The binder covered an exposed β-strand of TsaE from Flavobacteriales, along with the loop leading into it and one side of a neighbouring helix. It was a 71-residue minibinder that paired its second strand with the target's strand and laid its first helix over the adjoining side chains.

Target sequence: MNKCLIFESLKIETILELNYGIEEIKEVSDFILQNTDGKILLVCGDVGSGKTTLIKEICKQLKVTDKVSSPTYTLINEYACNDGLVIHMDLYRVENNEDINDLGLFEYFDNKFIIIEWPELIMTDLDINHTILKIDFINTNKRKINLTNITV

Starting binder: NGKNFEIPIEITDNVRLIFRLTGVESKKQLEKVFEKLRRKAKEVAKQFGGDEEKVLNDFEAKKDEILKKFQ

Here is the predicted structure of the unmutated complex.
Amino acid sequence: MNKCLIFESLKIETILELNYGIEEIKEVSDFILQNTDGKILLVCGDVGSGKTTLIKEICKQLKVTDKVSSPTYTLINEYACNDGLVIHMDLYRVENNEDINDLGLFEYFDNKFIIIEWPELIMTDLDINHTILKIDFINTNKRKINLTNITV
Amino acid sequence: NGKNFEIPIEITDNVRLIFRLTGVESKKQLEKVFEKLRRKAKEVAKQFGGDEEKVLNDFEAKKDEILKKFQ
């Protein structure tokens, strides 16, 4: 029993930090998708950091043909792709965990790919594998991302 | 319980790879993990046009440093 517990306690995070320019957005999106170990992508970044522009490109590479926009007021958008649904959530207006339960958020996790903007309310409480993408503004022509894979 | 390590690797001027290990209790756990991490470092170096030899040498040196902490 103790030997099995030793192997079960090990946590591995793979963190990729990348500086990029706006003209490199296709390459950055490809990098994110190639380096996301799960299907749940939590996207952190301030207003104006470039989150929505990057999410649009990620969705394009996932073969979404719907128009992609942040679902700040609708909370959840569903996009068709060739082998399932891409779920796009925005939790900016969600105030507490009781609202999360009322939304049935976790029922959406059986889909092809899940993108959650403003995920901070739920970020530390997820019991499934996920990837955290943090986007920082550096200057007019540069952004920095930090991509962290969390294995549970 | 266990030891924690970070393995930061500069891939290029713009790309940095960091492995963070939490709860390491034995050398045996590490040996399987290091093989996987080494392959990942090589893959990332290829993807971004990094110097593969330099990246892998840096990884090996940091691996050896970590392994010493279990003897």
């Amino acid at each position: 029993m103790n030997k099995c517990l030793i192997f079960e306690s090990l946590k591995i995070e793979t963190i990729l930090e990348l500086n990029y320019g706006i003209e490199e957005i296709k390459e950055v999106s490809d990098f994110i998708l190639q380096n996301t170990d799960g299907k749940i992508l939590l996207v952190c970044g301030d207003v104006g950091s470039g989150k929505t522009t990057l999410i649009k490109e990620i969705c394009k590479q996932l073969k979404v043909t719907d128009k992609v926009s942040s679902p700040t007021y609708t909370l959840i958008n569903e996009y068709a792709c060739n082998d399932g649904l891409v779920i796009h959530m925005d939790l900016y207006r969600v105030e507490n965990n009781e609202d999360i339960n009322d939304l049935g958020l976790f029922e959406y996790f059986d889909n092809k790919f899940i993108i959650i903007e403003w995920p901070e309310l739920i970020m530390t409480d997820l019991d499934i594998n996920h990837t955290i993408l943090k986007i920082d503004f550096i200057n007019t022509n540069k952004r920095k991302i930090n991509l962290t894979n969390i294995t549970v | 319980n266990g030891k924690n390590f970070e393995i930061p690797i500069e891939i290029t001027d713009n790309v940095r790879l960091i492995f963070r290990l939490t709860g390491v209790e034995s050398k045996k756990q590490l040996e399987k993990v290091f093989e996987k991490l080494r392959r990942k470092a090589k893959e990332v170096a290829k993807q971004f046009g990094g110097d593969e030899e330099k990246v892998l040498n840096d990884f090996e040196a940091k691996k050896d440093e970590i392994l010493k902490k279990f003897q």

At the start, binder Asn14, Arg16, Ile18, Arg20 and Thr22 formed a ladder of backbone hydrogen bonds with target Asn19, Glu17, Ile15, Glu13 and Lys11, respectively. All structures and outcomes here came from computation, and no affinity was measured.

## Round 1: Leu17 to Phe, Arg20 to Lys

Both edits fell on the binder's pairing strand, where Leu17 rested against target Leu16, and Arg20 lay across target Glu13 and Ile15, forming a salt bridge with the glutamate. The variant's predicted interaction lost strength against the running best, which remained the starting design.

Phe17 spread over target Thr14, Ile15 and Leu16, while binder Lys40 came away from Thr14. Lys20 kept the backbone bond but lost the salt bridge and the contact with Ile15. The shorter reach of lysine may have been responsible, though crowding by the new ring could also have contributed.

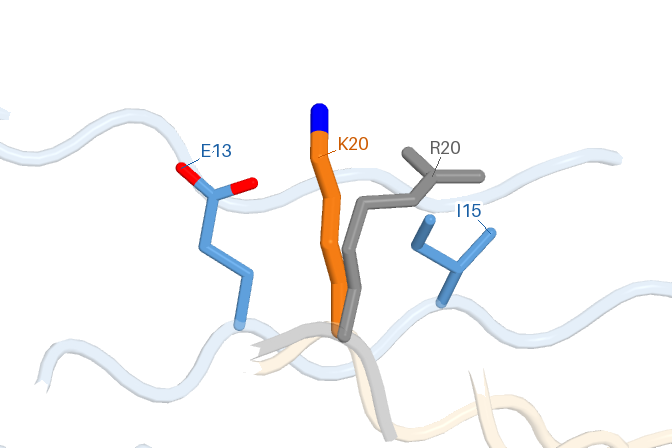
Arg20 to Lys beside target Glu13 and Ile15, with the old side chain gray, the new one orange and target residues blue. Dashes in these pictures mark polar contacts in a single prediction; the discussion ignores those that don't recur across predictions.

## Round 2: Glu25 to Arg

Glu25, in a binder loop, only grazed target Ser9. With arginine there, recognition of the target was predicted to continue essentially unaltered, and the edit was not kept.

Arg25 brushed target Glu8 and Ser9 without forming a salt bridge, and binder Phe48 lost contact with target Leu18. The loop was probably too peripheral for the charge reversal alone to matter much.

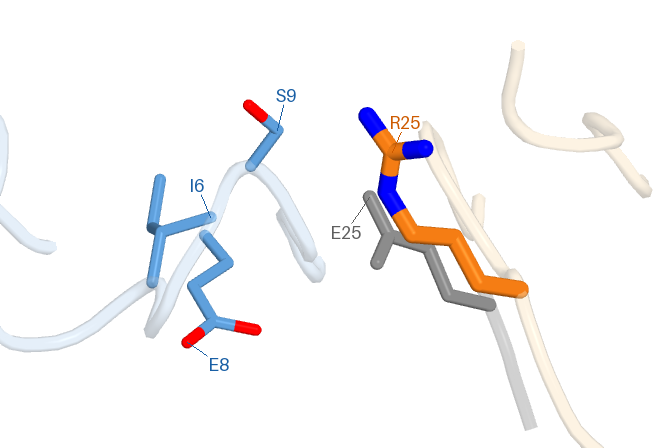
Glu25 to Arg, with target Ile6, Glu8 and Ser9.

## Round 3: Leu21 to Ile, Glu25 to Lys

Leu21, on the binder's strand, sat against target Ile12, while loop residue Glu25 skimmed target Ser9. With both edits in place, the binder plausibly bound about as well as before, by the prediction, and neither was retained.

Ile21 made only glancing contact with target Leu10 and Lys11, and Lys25 found no lasting partner. Binder Asn14 and Phe48 also eased off target Asn19 and Leu18, respectively. The interface apparently tolerated some loosening of its side-chain packing.

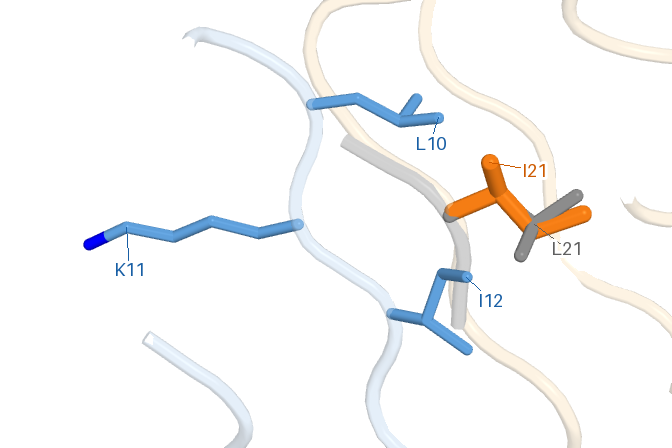
Leu21 to Ile, with target Leu10, Lys11 and Ile12.

## Round 4: Phe19 to Asn, Gln29 to Trp

Binder Phe19 leaned from the strand onto target Thr14, and Gln29, in the first helix, met target Phe7. The modelled interaction lost a great deal of strength against the running best, and the pair was dropped.

The variant could not be placed reliably on the target, so its contacts were unknown. Asparagine may have removed hydrophobic support from the strand, or tryptophan may have been too bulky for its site.

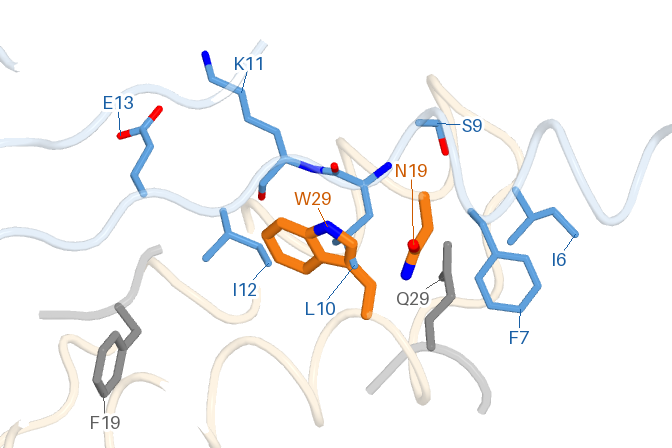
Gln29 to Trp and Phe19 to Asn, overlaid on the earlier pose near target Phe7, Leu10, Ile12 and Glu13.

## Round 5: Asn14 to Asp

In the loop before the pairing strand, binder Asn14 lay against target Asn19 and shared a backbone hydrogen bond with it. Recognition was expected to stay much the same with aspartate, so the starting design stood.

Asp14 preserved the backbone bond but gave up the packing, and binder Val24 lost touch with target Leu10. This suggested that the side-chain amide contributed little.

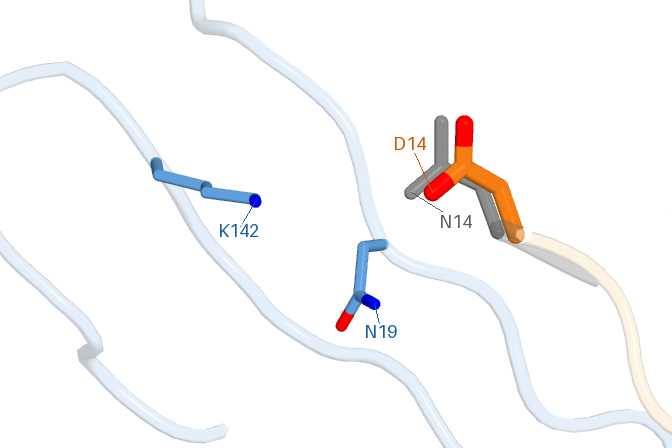
Asn14 to Asp, with target Asn19 and Lys142.

## Round 6: Thr22 to Phe, Gln29 to Ile

Binder Thr22 held one end of the backbone ladder, opposite target Lys11, and Gln29 contacted target Phe7. Carrying these edits, the binder was predicted to bind far worse, and both were discarded.

No dependable bound arrangement emerged. An aromatic ring could have disturbed the end of the strand, or the β-branched isoleucine could have suited the helix poorly. Gln29 had also been replaced in round 4, but again alongside another edit, so its role stayed unresolved.

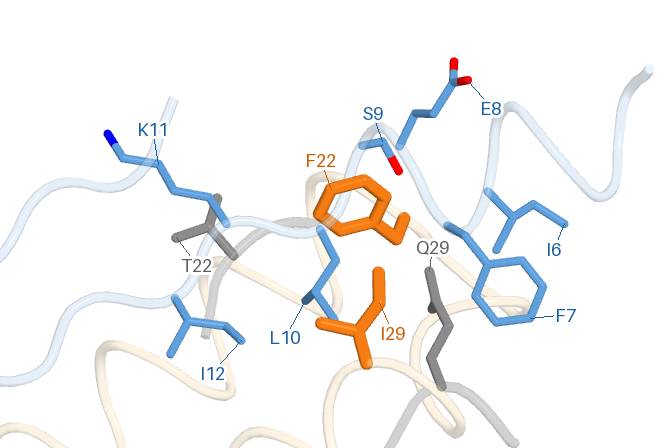
Thr22 to Phe and Gln29 to Ile, overlaid on the earlier pose beside target Ile6 through Ile12.

## Round 7: Ile18 to Thr, Ile66 to Asp

Midway along the strand, binder Ile18 met target Ile15 through both backbone and side chain. Ile66, in the binder's second helix, had no persistent contact with the target. The computed interaction gained strength, and this variant became the running best.

Thr18 kept both interactions with Ile15, and Asp66 stayed off the target. Binder Asn14 traded its backbone pairing for another hydrogen bond to the backbone of target Asn19, and binder Val24 left target Leu10. These contacts did not explain the gain. Threonine retained a strand-friendly branched shape while adding polarity, but neither edit could be credited separately.

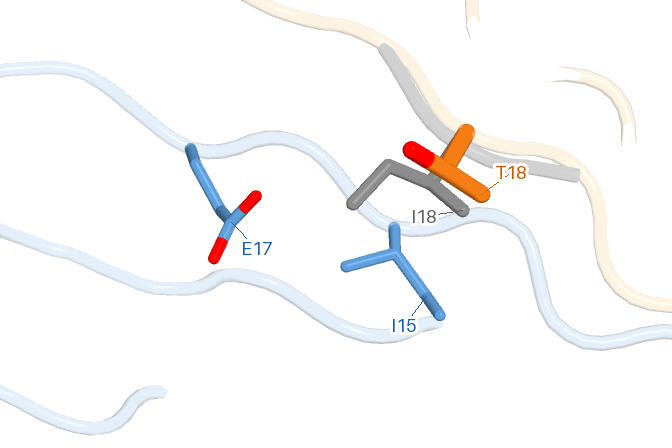
Ile18 to Thr, with target Ile15 and Glu17.

## Round 8: Glu25 to Arg, Val33 to Ile

In the new running best, binder Glu25 sat near the like charge of target Glu8, and Val33, in the first helix, touched target Ile12. With the two edits made, predicted recognition improved, and both were carried forward.

Ile33 reached target Leu10 as well as Ile12, while binder Gln29 gave up a contact it had acquired with Leu10. Arg25 merely brushed target Ser9. Since Glu25 to Arg alone had been neutral in round 2, fuller hydrophobic packing by isoleucine seemed the likelier cause, although relief of charge repulsion might have helped in this newer background.

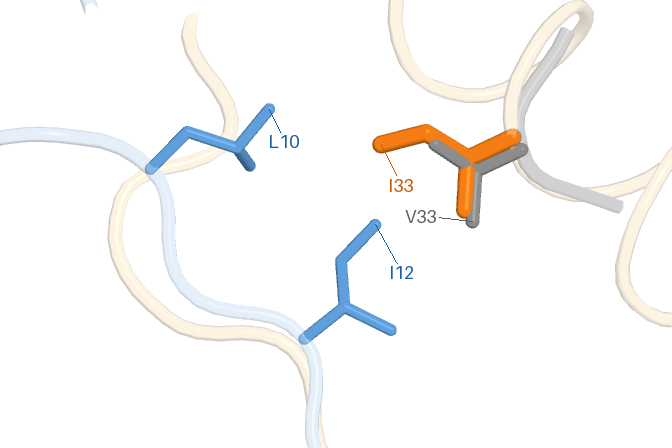
Val33 to Ile, with target Leu10 and Ile12.

## Round 9: Leu21 to Asp

Binder Leu21 still rested on target Ile12, the residue also covered by binder Ile33. With aspartate in place, the binder was expected to bind far worse, so leucine stayed.

Asp21 remained against Ile12, which binder Arg25 now also reached. However, binder Thr22 lost its backbone bond to target Lys11, and Ile33 lost target Leu10. Burying a carboxylate among hydrophobic side chains was probably costly enough to loosen this end of the interface.

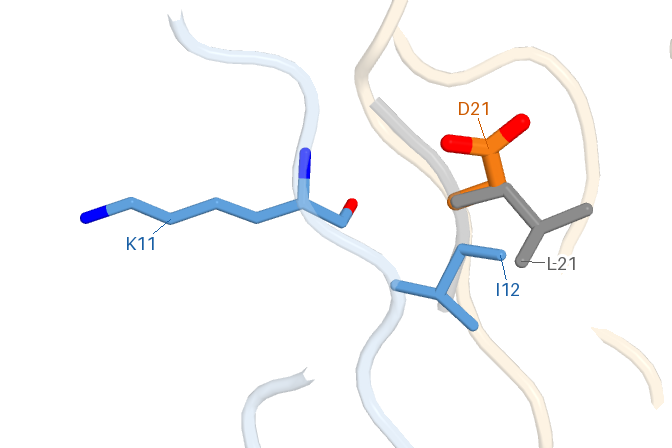
Leu21 to Asp, with target Lys11 and Ile12.

## Round 10: Lys40 to Arg

From the first helix, binder Lys40 lay along target Thr14 and hydrogen-bonded to Asn35 in the target's helix. The arginine variant roughly kept the predicted strength of the running best and was not adopted.

Arg40 held the bond to Asn35 but not the packing against Thr14. Either long hydrogen-bond donor seemed able to serve here.

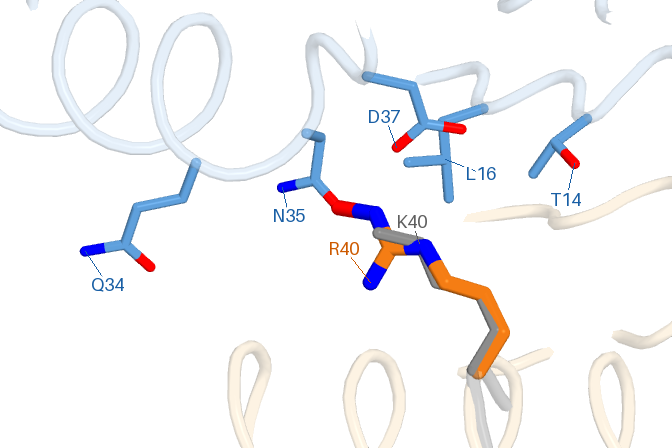
Lys40 to Arg, with target Thr14, Leu16, Gln34, Asn35 and Asp37.

## Round 11: Val15 to Leu, Gly23 to Leu

By now binder Val15, in the loop, only skimmed target Leu16, Glu17 and Leu18, and Gly23, toward the strand's far end, grazed target Ser9 and Leu10. With leucine at both sites, modelled recognition was little changed, and the running best stood.

Leu15 settled against target Leu16, Leu18 and Phe31, and Leu23 against target Glu8 and Ser9. Binder Asn14 also regained its backbone pairing with target Asn19. The added contacts brought no evident benefit, perhaps because they lay at the margins of the site.

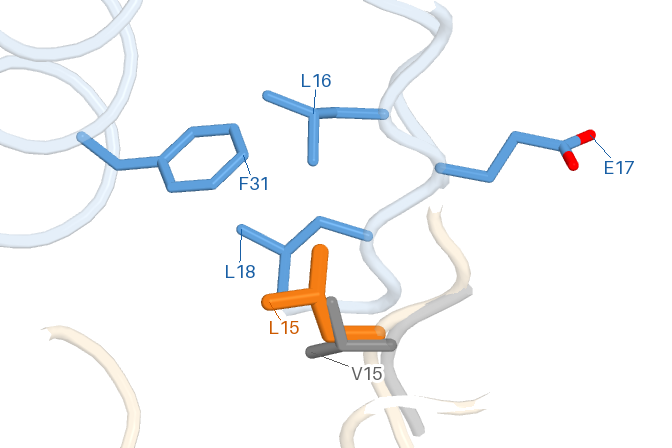
Val15 to Leu, with target Leu16, Glu17, Leu18 and Phe31.

## Round 12: Leu21 to Ile

Binder Leu21, the partner of target Ile12, was changed to isoleucine again, this time alone. The prediction had the binder holding the target about equally well, and leucine was retained.

Ile21 made only light contact with target Leu10, Lys11 and Ile12. Taken with rounds 3 and 9, this suggested that hydrophobic character mattered more here than an exact fit against Ile12.

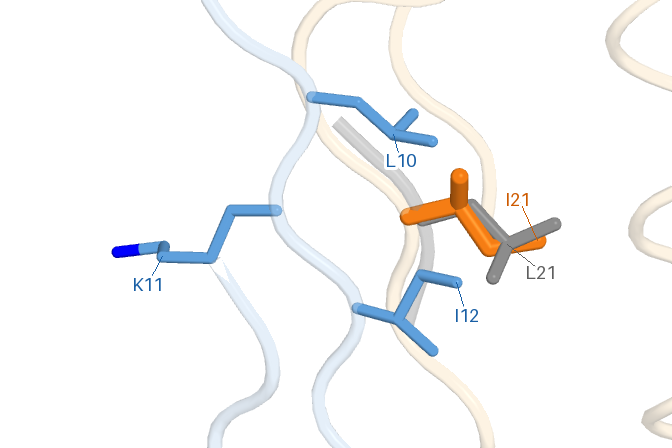
Leu21 to Ile beside target Leu10, Lys11 and Ile12.

## Round 13: Asn14 to Asp, Lys28 to Gln

Binder Asn14 touched target Asn19 and hydrogen-bonded to its backbone, whereas Lys28, in the first helix, had no stable target partner. The computed interaction stayed near the strength of the running best, and neither edit was kept.

Asp14 lost the hydrogen bond and only brushed target Glu17, Leu18 and Asn19, while Gln28 remained uninvolved. As in round 5, the asparagine appeared dispensable.

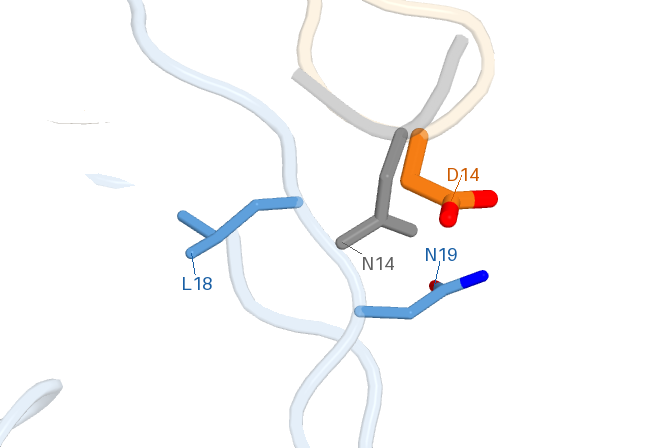
Asn14 to Asp, with target Leu18 and Asn19.

## Round 14: Gly2 to Pro

Gly2, near the binder's amino terminus, made no consistent contact with the target. Recognition was predicted to carry on much as before with proline, and glycine remained.

Pro2 did not engage the target either, so stiffening this terminal loop presumably had little bearing on the interface.

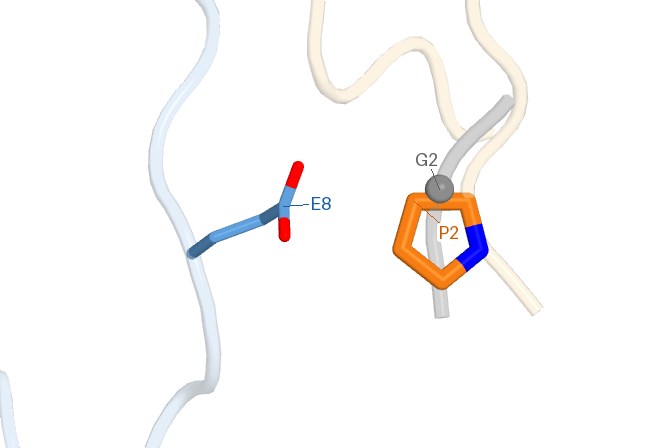
Gly2 to Pro, with target Glu8.

## Round 15: Arg20 to His

Binder Arg20 joined target Glu13 through a backbone bond and a salt bridge, with its side chain lying over Glu13 and Ile15. With histidine in place, predicted binding was worse, and arginine was kept.

The binder adopted a different pose, in which His20 paired with the backbone of target Ile15, touched Ile15 and Glu17, and hydrogen-bonded to Glu17. Arginine's length and charge may therefore have helped set the strand register, consistent with the contacts that lysine lost in round 1.

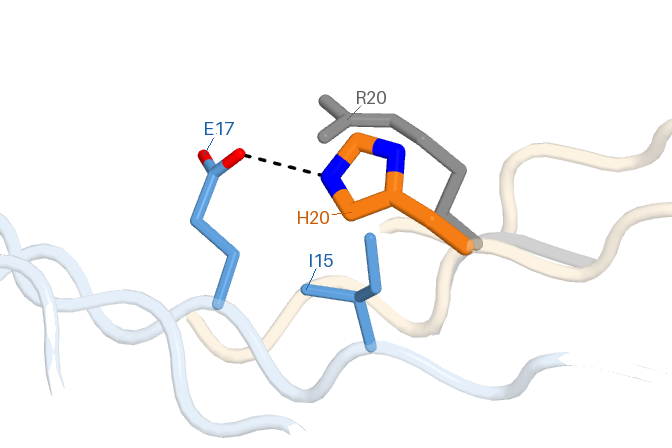
Arg20 to His near target Ile15 and Glu17, with the old binder overlaid on the new pose.

## Round 16: Arg16 to Val, Phe19 to Ser

Binder Arg16 paired with the backbone of target Glu17, and Phe19 covered target Thr14. The variant's predicted interaction fell far below the running best, and the edits were dropped.

Its placement was too uncertain to read contacts from. As in round 4, a large loss accompanied a small polar residue at position 19, hinting that the phenyl ring supported the interface. In both cases, though, the accompanying edit could have been responsible.

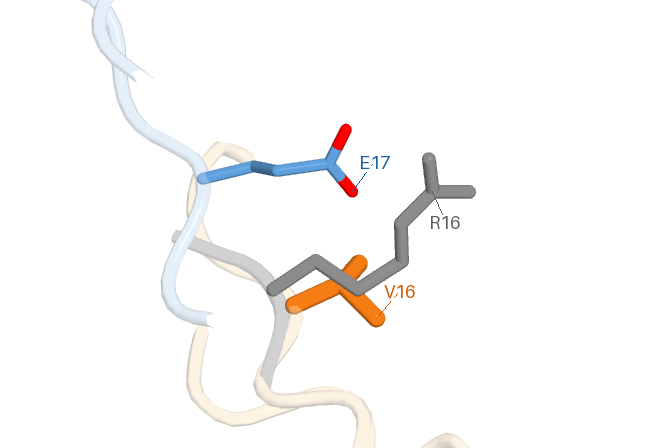
Arg16 to Val, overlaid on the earlier pose beside target Glu17.

## Round 17: Phe48 to Glu

Phe48, in the binder's first helix, lay against target Leu18 and Phe31. With glutamate substituted, recognition was predicted to improve, and the variant became the running best.

Glu48 still touched Phe31, presumably through its methylene groups, while binder Val15 now settled onto Leu18. Removing the ring may have let the loop fit more closely while leaving the carboxylate exposed to solvent, though the contacts alone did not establish this.

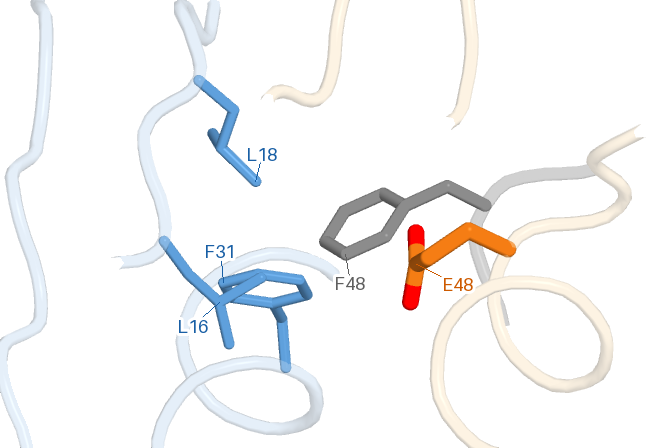
Phe48 to Glu, with target Leu16, Leu18 and Phe31.

## Round 18: Arg20 to Pro, Glu48 to Pro

Binder Arg20 still held target Glu13 and Ile15, and Glu48 rested on target Phe31. With two prolines, the binder was computed to bind far worse, and neither was accepted.

Pro20 touched Glu13 and Ile15 but, lacking an amide hydrogen and a charge, made neither the backbone bond nor the salt bridge. Binder Thr18 and Leu21 lost their packing, and Thr22 its bond to target Lys11. Pro48 left the target, and new contacts from binder Val15 to target Phe31 and binder Lys40 to target Asp37 did not compensate. Broken strand pairing seemed a likely cause, although proline could also have distorted the helix.

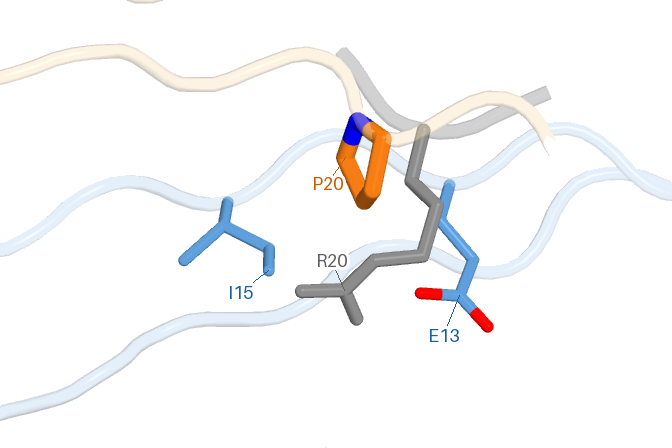
Arg20 to Pro, with target Glu13 and Ile15.

## The final design and what the target wanted

The best design was the one from round 17, predicted to bind far better than the start and with a confidently modelled interface. It carried Ile18 to Thr, Glu25 to Arg, Val33 to Ile, Phe48 to Glu and Ile66 to Asp.

Final binder: NGKNFEIPIEITDNVRLTFRLTGVRSKKQLEKIFEKLRRKAKEVAKQEGGDEEKVLNDFEAKKDEDLKKFQ

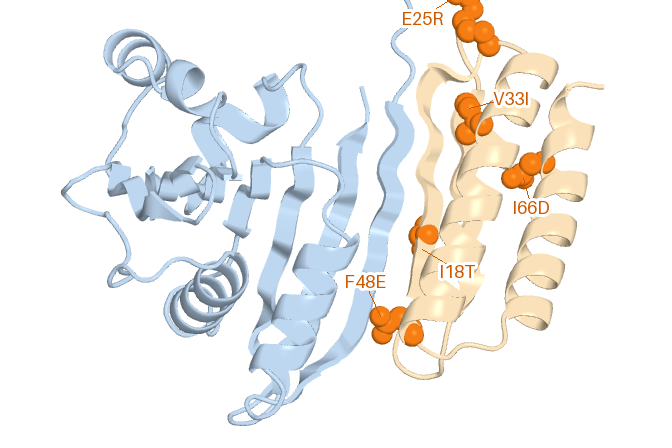
The final complex, with the target pale blue, the binder pale orange and side chains that differ from the start as orange spheres.

The predictions favored an unbroken binder strand, with positions 16, 18, 20 and 22 paired to the backbone of target Glu17, Ile15, Glu13 and Lys11. Along it they preferred arginine at 20, reaching Glu13, and an aliphatic residue at 21, near target Ile12. Threonine suited position 18, and phenylalanine at 19 looked worth preserving, although it was never changed alone.

On the binder's first helix, the favored design had isoleucine at 33 over target Leu10 and Ile12, a long hydrogen-bond donor at 40 for target Asn35, and glutamate rather than phenylalanine at 48 beside target Phe31. Edits confined to the loops, or adding bulk at the margins, made little predicted difference. The predictions argued against aspartate at 21 and shorter replacements for Arg20 and, less certainly because the edits came in pairs, against small polar residues at 19, large hydrophobic ones at 22 or 29, and proline in the pairing strand or the contacting helix.